The target was a DNA methyltransferase, or possibly one domain of it. The site addressed here combined helices bearing several positively charged side chains with neighboring, largely polar loops. The binder was a nanobody. All structures and binding effects described below were computed, and none was measured in a laboratory.

Target sequence: MQSFTERVVAIIQQIPPGHVMTYGQVAAEAGNPRGARQVVRVLHSMSKKYDLPWHRIINAQGGISTPENAEEKGNAQRQRLTSEGVQFDDKGRIPLEIYRWHPPL

Starting nanobody: EVKLVESGGGLVQPGGSLRLSCAASGFTFSDYWMGWYRQTPGKQRDLVADIDDTGTPSYGDSVKGRFTISRDNTKNTVYLQMNSLKPEDTAVYYCAREEFFGGESYEYWGQGTQVTVSS

This is the structural model for those sequences.
């Protein structure tokens, strides 16, 4: 029987390039629809260990992080998504209707 | 400029209640997770509660059932309703804007507001 952490890791690993999921969607697919904070904790602790495509996890508004010094260090998440063919709208958000991944049953 | 201004702290007796507010400006408030953290002298800041961009809350075990986090995106404000306060809740409470990516987390902090629960 897989733990929630193991299910979250497996779900995130399946997201193909050019697609995204939200934190809440990953949590729901992993069996805890209210577990978005726990998904964040899994990404923090496991992304390096499993080389997770963390850049494909975004918030429910289609937004990504914008660090205080983004112009110099760049927005690594945006750059990775753009290199995979994701196009941001004029408000800097990802249209979920186009890019959302629905894991197979 | 990102600005977070906490208010509502004070001195209260055990069993009492306080409501903290955090007024935010300088960023698109509805795009971010917001949280409340607290810190006692000599310890790290601990997550009390946060609320994601869809309004789903999460709580630390010690405050679950007693505290309620909420947000009002029309007022760019996040709240912490603290009920059944205990002396152990005495701390400086910080509002935070939270971002997470690549195993990194970024918190932008307010200046904090003191909560003192004393018999």
């Amino acid at each position: 029987m897989q733990s929630f952490t193991e299910r979250v890791v497996a779900i995130i690993q399946q997201i193909p390039p050019g697609h995204v999921m939200t934190y809440g969607q990953v949590a729901a697919e992993a069996g805890n629809p209210r577990g978005a904070r726990q998904v964040v904790r899994v990404l923090h602790s496991m992304s390096k260990k499993y080389d997770l495509p963390w850049h494909r996890i975004i918030n429910a508004q289609g937004g990504i992080s914008t660090p205080e010094n983004a112009e110099e260090k760049g927005n690594a998440q945006r750059q990775r998504l753009t290199s995979e063919g994701v196009q941001f709208d004029d408000k800097g958000r990802i249209p979920l209707e186009i890019y959302r991944w629905h894991p197979p049953l | 400029e990102v600005k977070l201004v906490e208010s509502g702290g004070g001195l209260v007796q055990p069993g009492g209640s306080l409501r903290l507010s955090c007024a935010a400006s300088g960023f698109t408030f509805s795009d971010y997770w917001m949280g409340w953290y607290r810190q006692t002298p000599g310890k790290q800041r601990d997550l009390v509660a946060d609320i994601d961009d869809t309004g789903t809350p999460s709580y630390g075990d010690s405050v679950k059932g007693r505290f309620t986090i909420s947000r009002d995106n029309t007022k760019n404000t996040v709240y912490l309703q603290m009920n059944s306060l205990k002396p152990e809740d005495t701390a400086v409470y910080y509002c935070a804007r939270e971002e997470f990516f690549g195993g990194e987390s970024y918190e932008y902090w307010g200046q904090g507001t003191q909560v003192t629960v004393s018999s």

Numbering runs sequentially along each chain, with no antibody scheme. Initially, binder W33 in CDR1 lay against target Y23, A36, R37 and V40. CDR2 met target R37 and the N59 to Q61 loop, while CDR3 reached from target H44 to the S65 to E68 loop. Each variant was made by swapping residues in the parent, meaning the best design so far.

## Variant 1: S58N+E99S

Binder S58 rested against target R37, and binder E99 hydrogen-bonded to the backbone of target T66. Predicted binding with S58N+E99S improved, and this variant became the parent. N58 kept the R37 contact and added a hydrogen bond to target Q38, while S99 traded the T66 bond for contact with target S65. Asparagine's longer reach may have helped, although neither swap was tested alone.

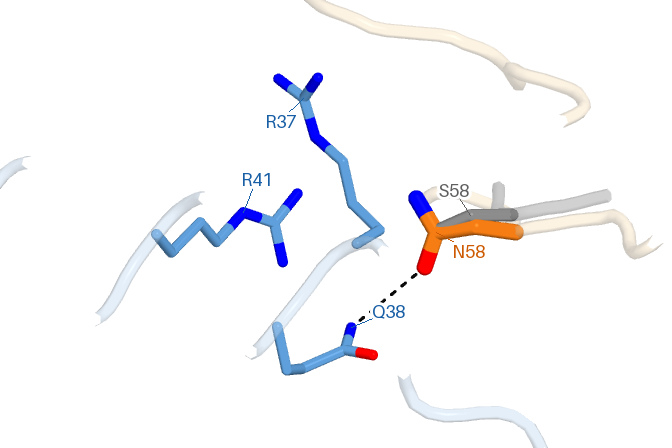
S58N beside target R37, Q38 and R41, with the old side chain gray, the new one orange and target residues blue. These views use one predicted model apiece and draw its polar contacts as dashes; the text goes by what most predictions agree on, which may be fewer bonds.

## Variant 2: F101S+Y106N

In CDR3, F101 lay against target A76, and Y106 against target P67. With F101S+Y106N, the binder's modelled hold on the target loosened sharply. No reliable bound structure emerged. Removing both aromatic rings together may have cost too much nonpolar contact.

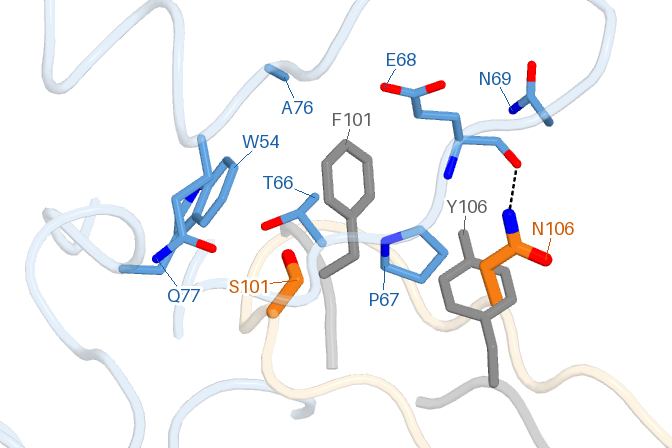
F101S+Y106N near target W54, P67, A76 and Q77.

## Variant 3: D50L+Y106T

D50 in CDR2 leaned on target R37 and formed a salt bridge with it, while binder Y106 met target P67. The D50L+Y106T variant was predicted to bind far less tightly than the parent. Its placement was uncertain, but leucine cannot balance an arginine's charge, making the salt bridge a plausible loss.

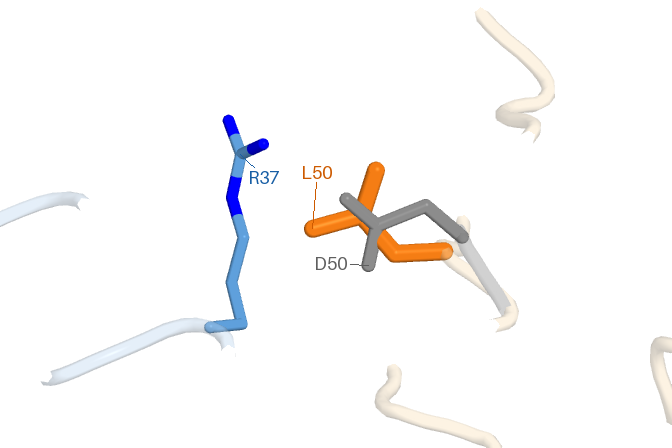
D50L overlaid on the parent's pose, beside target R37.

## Variant 4: D50R+R97L

Binder D50 paired with target R37, whereas R97 in CDR3 only grazed target E68. The modelled interface after D50R+R97L was plausibly much less stable, and its geometry was unresolved. An arginine at position 50 would face the target's arginine, probably turning attraction into repulsion.

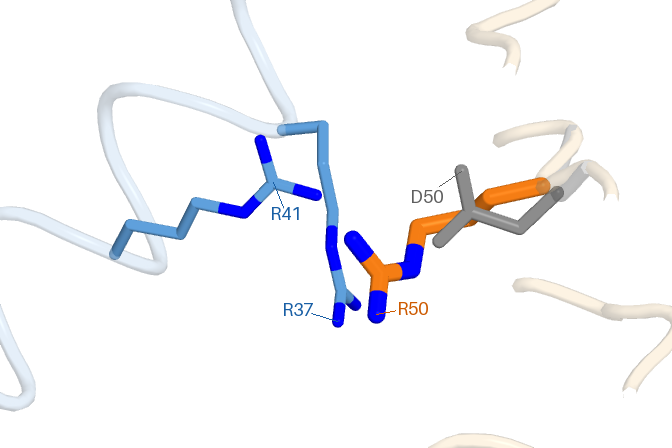
D50R overlaid on the parent's pose, near target R37 and R41.

## Variant 5: D31T+D53Q

D31 in CDR1 made a salt bridge with target R93 and a backbone hydrogen bond to target N59. D53 in CDR2 nestled against target N59, A60 and Q61, hydrogen-bonding to the backbone of A60 and Q61. D31T+D53Q seemed to diminish predicted affinity greatly, leaving no trustworthy pose. Aspartate readily accepts hydrogen bonds from backbone amides, and the longer, neutral glutamine may have fitted poorly. Losing the charge opposite R93 could also have hurt.

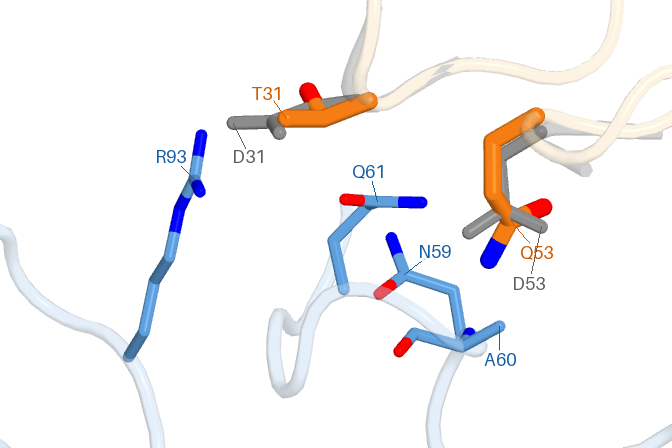
D31T+D53Q overlaid on the parent's pose, with target N59, A60, Q61 and R93.

## Variant 6: R97H+G102P

In CDR3, R97 brushed target E68 and G102 brushed target W54. Computed binding with R97H+G102P worsened severely, and the binder could not be placed reliably. Such light contacts hardly explained the result. Proline may have forbidden a loop shape that the flexible glycine allowed.

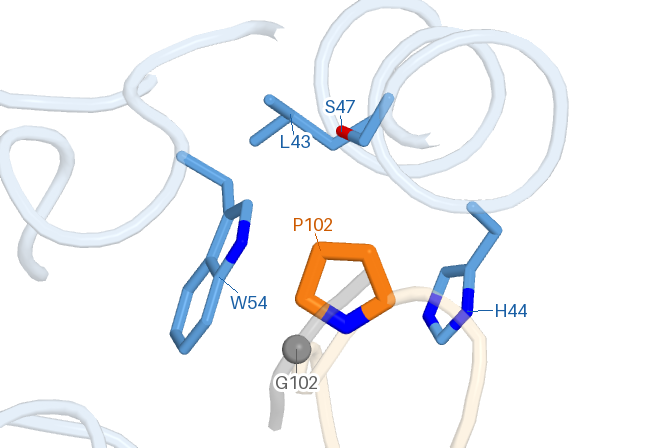
G102P near target L43, H44, S47 and W54.

## Variant 7: D50L+P57W

In CDR2, D50 held its salt bridge to target R37, and P57 just reached target R34. With D50L+P57W, the predicted hold loosened drastically, with no dependable bound arrangement. Losing the acid was again a likely cause, though replacing a rigid proline with bulky tryptophan might also have distorted the loop.

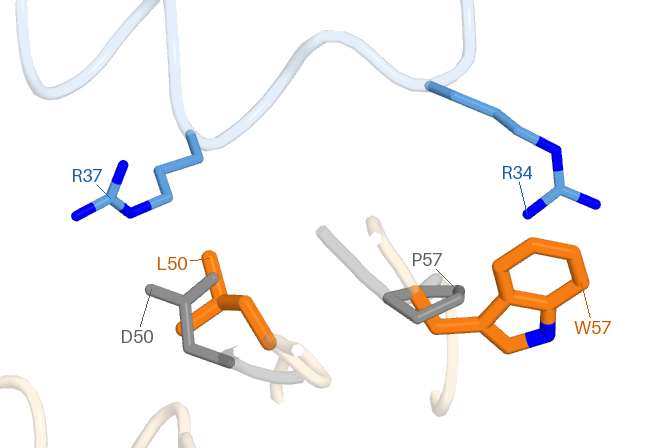
D50L+P57W with target R34 and R37.

## Variant 8: D53L+F101E

Binder D53 bonded to the backbone of target A60 and Q61, and binder F101 touched target A76. The D53L+F101E variant was expected to bind much less tightly than the parent. Its contacts could not be established. Leucine's side chain cannot accept hydrogen bonds, and glutamate put a charge where a nonpolar ring had been, so either could have contributed.

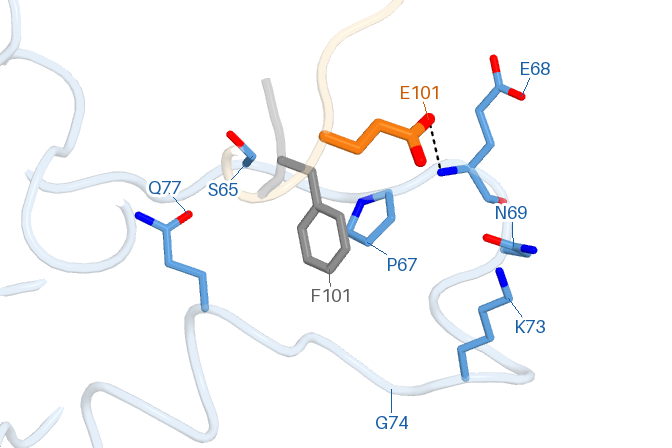
F101E near target S65, P67, E68, K73 and Q77.

## Variant 9: Y32E+D53G+E104D

Binder Y32 and E104 skimmed target T66 and H44, respectively, while binder D53 gripped the target's N59 to Q61 loop. After Y32E+D53G+E104D, the computed interface was plausibly far less stable and had no clear geometry. Suspicion fell mainly on D53G, since glycine has no side chain to engage that loop.

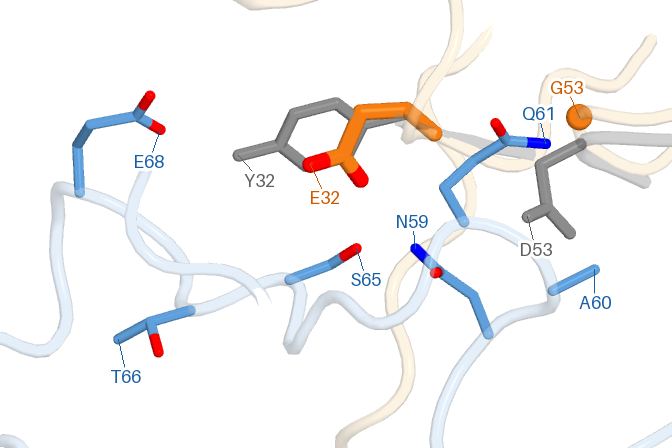
Y32E+D53G overlaid on the parent's pose, with target N59, A60, Q61 and T66.

## Variant 10: G103P+E104Y+Y106N

In CDR3, G103 made a backbone hydrogen bond to target H44, E104 grazed the same histidine, and Y106 rested on target P67. G103P+E104Y+Y106N seemed to enhance predicted affinity, and all three swaps were carried forward.

P103 settled against target S47, K48 and W54, and Y104 against target K48 and K73, while N106 had no steady partner. Binder F100 gained contact with target R37, and F101 moved from target A76 to S65. Rings can cover tryptophan and the nonpolar stems of lysines, which may have outweighed the loss of binder E98's salt bridge and D50's packing with R37. Y106N, also present in variant 2, was evidently tolerable in this setting.

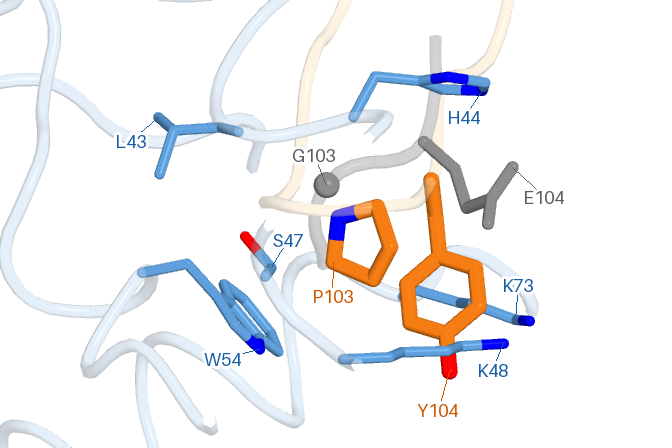
G103P+E104Y with target H44, S47, K48, W54 and K73.

## Variant 11: F101S+S105T

Binder F101 now lay against target S65 and K73, and binder S105 had no consistent contact. Predicted binding with F101S+S105T worsened. S101 only brushed target W54, P67 and Q77, and T105 only brushed target H44. As in variant 2, serine was probably too small to replace the ring.

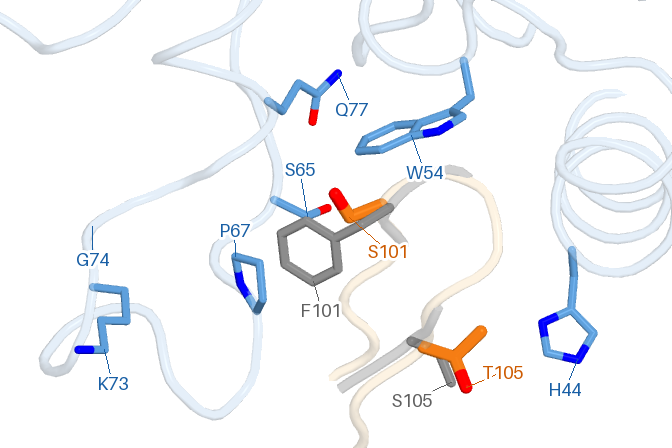
F101S+S105T near target H44, W54, S65, P67 and K73.

## Variant 12: S99I+E107Y

In CDR3, S99 scarcely reached target S65, and E107 had no regular target partner. With S99I+E107Y, the modelled hold tightened, making this the new parent. I99 fitted against target S65 and P67, while Y107 grazed target R37. Binder Y32, D50 and N106 gained packing against target S65, R37 and P67, respectively, though D53's bond to Q61 and F101's contact with S65 dropped out in this comparison. Isoleucine's branched hydrocarbon plausibly suited the proline ring, but the swaps were not separated.

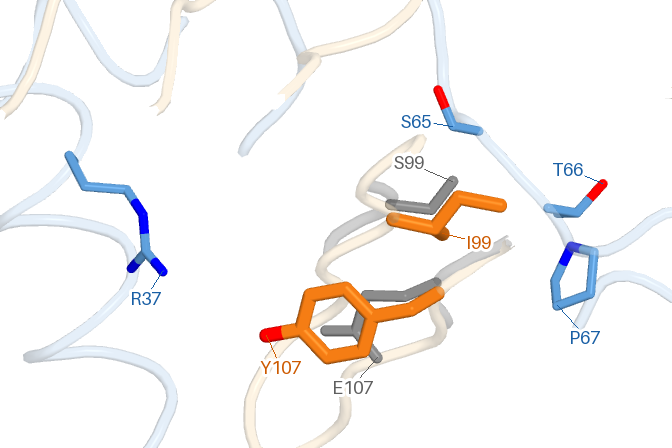
S99I+E107Y with target R37, S65, T66 and P67.

## Variant 13: D53E+Y107V

Binder D53 sat against the target's N59 to Q61 loop, and binder Y107 lightly touched target R37. The D53E+Y107V variant was predicted to bind far less tightly than the parent. E53 stayed on the loop and bonded to A60 but not Q61, while V107 made no lasting contact. Binder Y32, W33 and I99 lost their respective contacts with target S65, Y23 and P67. Because the charge was preserved, glutamate's extra length may have nudged the interface out of register.

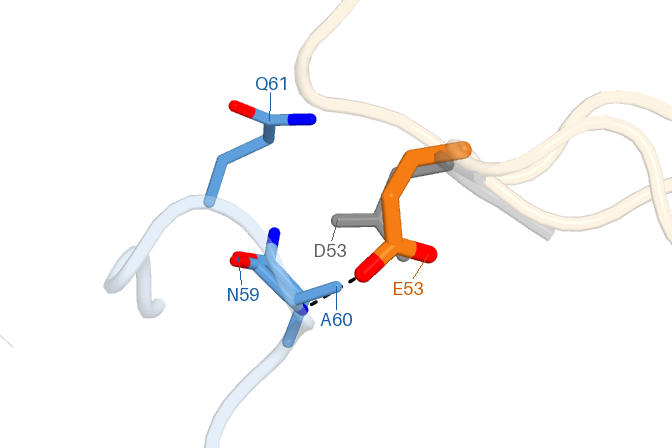
D53E with target N59, A60 and Q61.

## Variant 14: D50K+D53N+P103E

Binder D50 paired with target R37, and D53 with the backbone of target A60 and Q61. Binder P103 covered target S47, K48 and W54, its backbone bonding to H44. After D50K+D53N+P103E, the predicted interface was plausibly much less stable, with no credible pose. Likely costs included lysine repelling R37, the missing charge at 53 and the lost proline packing.

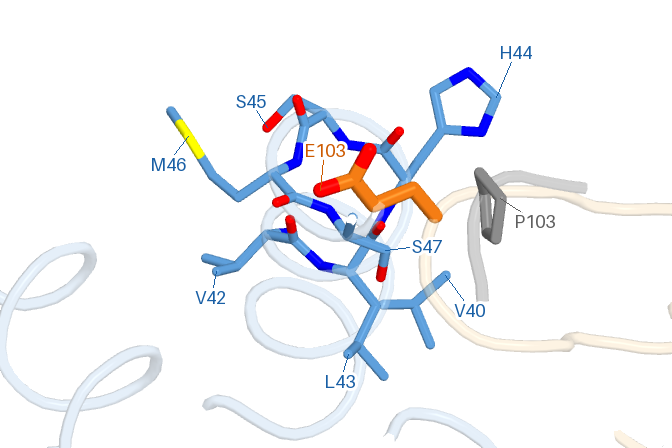
P103E overlaid on the parent's pose, near target L43, H44 and S47.

## Variant 15: D53Q+N58G

Binder D53 engaged the target's N59 to Q61 loop, and binder N58 leaned on target R37. D53Q+N58G seemed to diminish computed affinity sharply. The binder shifted, leaving Q53 without steady contact and G58 barely reaching R37. Binder D31 lost target N59 and R93, while D50 gained a salt bridge to target R41. This suggested that D53 helped position the whole binder, although N58G may have contributed.

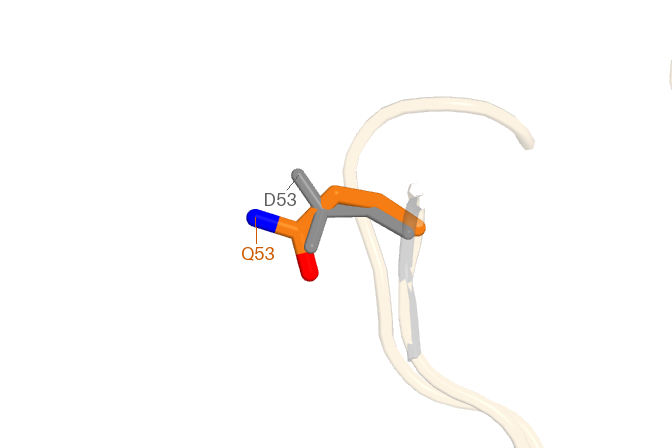
D53Q with the parent overlaid on the variant's pose, and no target residue near enough to draw.

## Variant 16: D31E+P103H

Binder D31 bonded to target N59 and R93, and binder P103 lay against target S47, K48 and W54. Modelled binding with D31E+P103H worsened. E31 retained the aspartate's interactions. H103 kept the backbone bond to target H44 but leaned on that residue instead of the proline's patch, and binder Y104 lost target K48. Packing also thinned at binder D53 and I99. The contacts pointed more toward P103H, without clearing D31E.

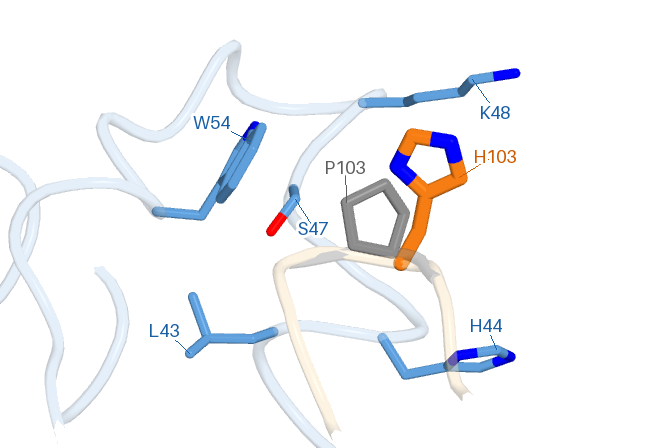
P103H with target H44, S47, K48 and W54.

## Variant 17: Y32P+D53G

Binder Y32 rested on target S65, and binder D53 bonded to the backbone of target A60 and Q61. With Y32P+D53G, the expected hold loosened greatly, and no convincing complex emerged. Glycine removed the hydrogen-bonding side chain, and proline may additionally have bent CDR1.

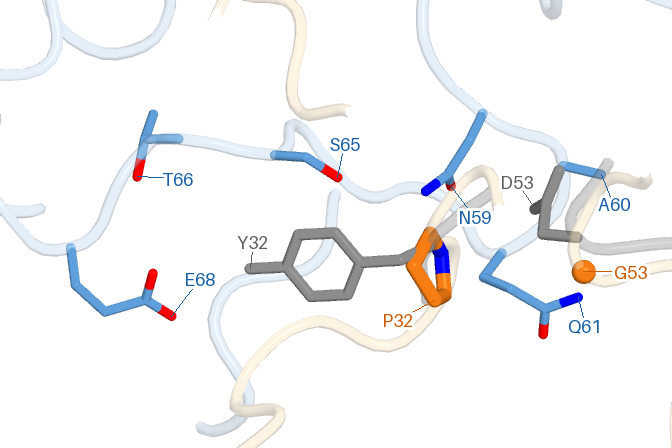
Y32P+D53G overlaid on the parent's pose, with target N59, A60, Q61 and S65.

## Variant 18: D50E+N106V

Binder D50 formed its salt bridge with target R37, and binder N106 touched target P67. The D50E+N106V variant was computed to bind far less tightly than the parent. Yet E50 and V106 kept those contacts, and only binder T56's packing against target R34 disappeared. The contacts did not explain so large a drop.

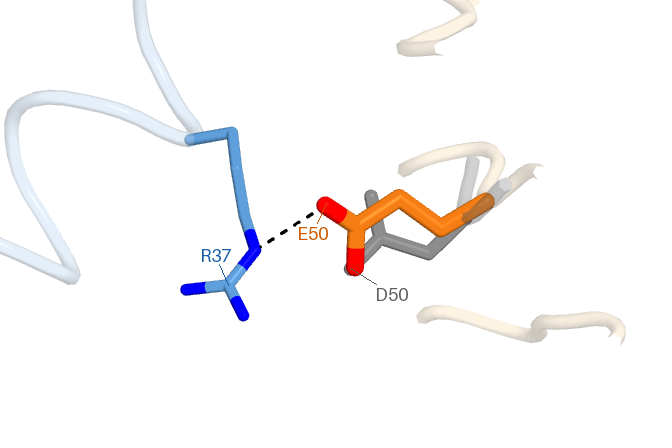
D50E beside target R37.

## Variant 19: T56I+N106T

T56 in CDR2 lay against target R34, and binder N106 against target P67. After T56I+N106T, the modelled interface was plausibly about as stable as before, and the parent was kept. I56 still met R34, while T106 skimmed target P67 and N69. Both positions appeared to allow some variation.

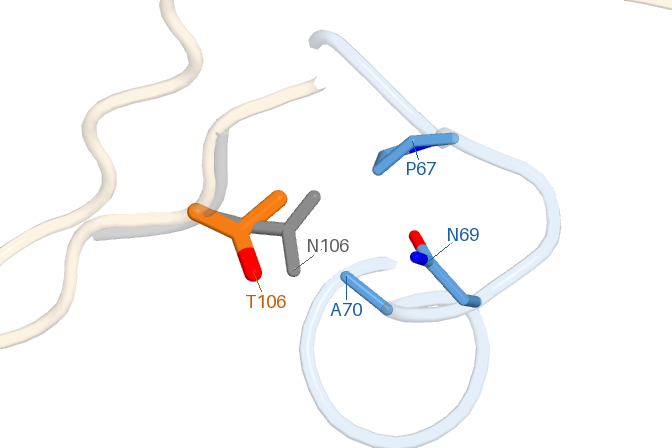
N106T near target P67, N69 and A70.

## The resulting design

The best design was variant 12, carrying S58N+E99I+G103P+E104Y+Y106N+E107Y relative to the start. It was predicted to bind far better than the starting nanobody, and its interface was modelled with confidence.

Final nanobody: EVKLVESGGGLVQPGGSLRLSCAASGFTFSDYWMGWYRQTPGKQRDLVADIDDTGTPNYGDSVKGRFTISRDNTKNTVYLQMNSLKPEDTAVYYCAREIFFGPYSNYYWGQGTQVTVSS

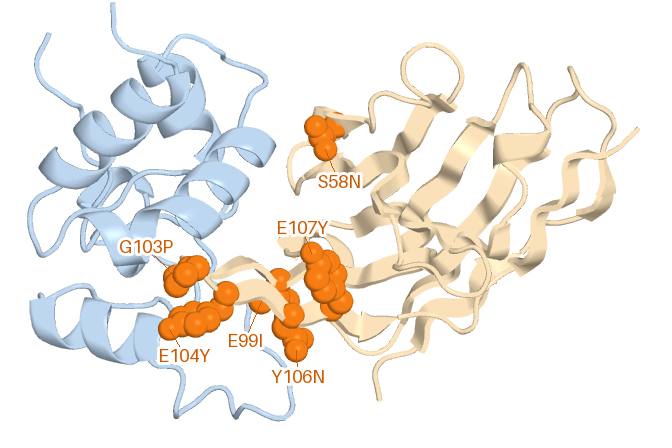
The whole final complex, with the target pale blue, the binder pale orange and side chains that differ from the start as orange spheres.

## What the target wanted

The predictions favored short acidic side chains in CDR2: D50 against target R37, and D53 against the backbone of target A60 and Q61. Every variant replacing either fared far worse, even with glutamate, although each also carried other swaps. In CDR1, the favored design kept an acid at 31 facing target R93, along with W33, which was never varied, against target Y23 and the R37 helix.

In CDR3, the predictions favored nonpolar and ring-shaped side chains: I99 against target S65 and P67, F101 and P103 around target W54, and Y104 along target K48. The untested binder F100 covered target R37 and V40. Improvements came in combinations, so individual credit remained uncertain, while binder positions 56 and 106 seemed more permissive.

The predictions argued against neutralizing, reversing or lengthening the CDR2 aspartates, and against replacing F101 with a small or charged residue. Proline depended on position, appearing in an improved variant at binder 103 but in much poorer ones at 32 and 102. The favored approach was to preserve the polar anchors and build closer packing through CDR3.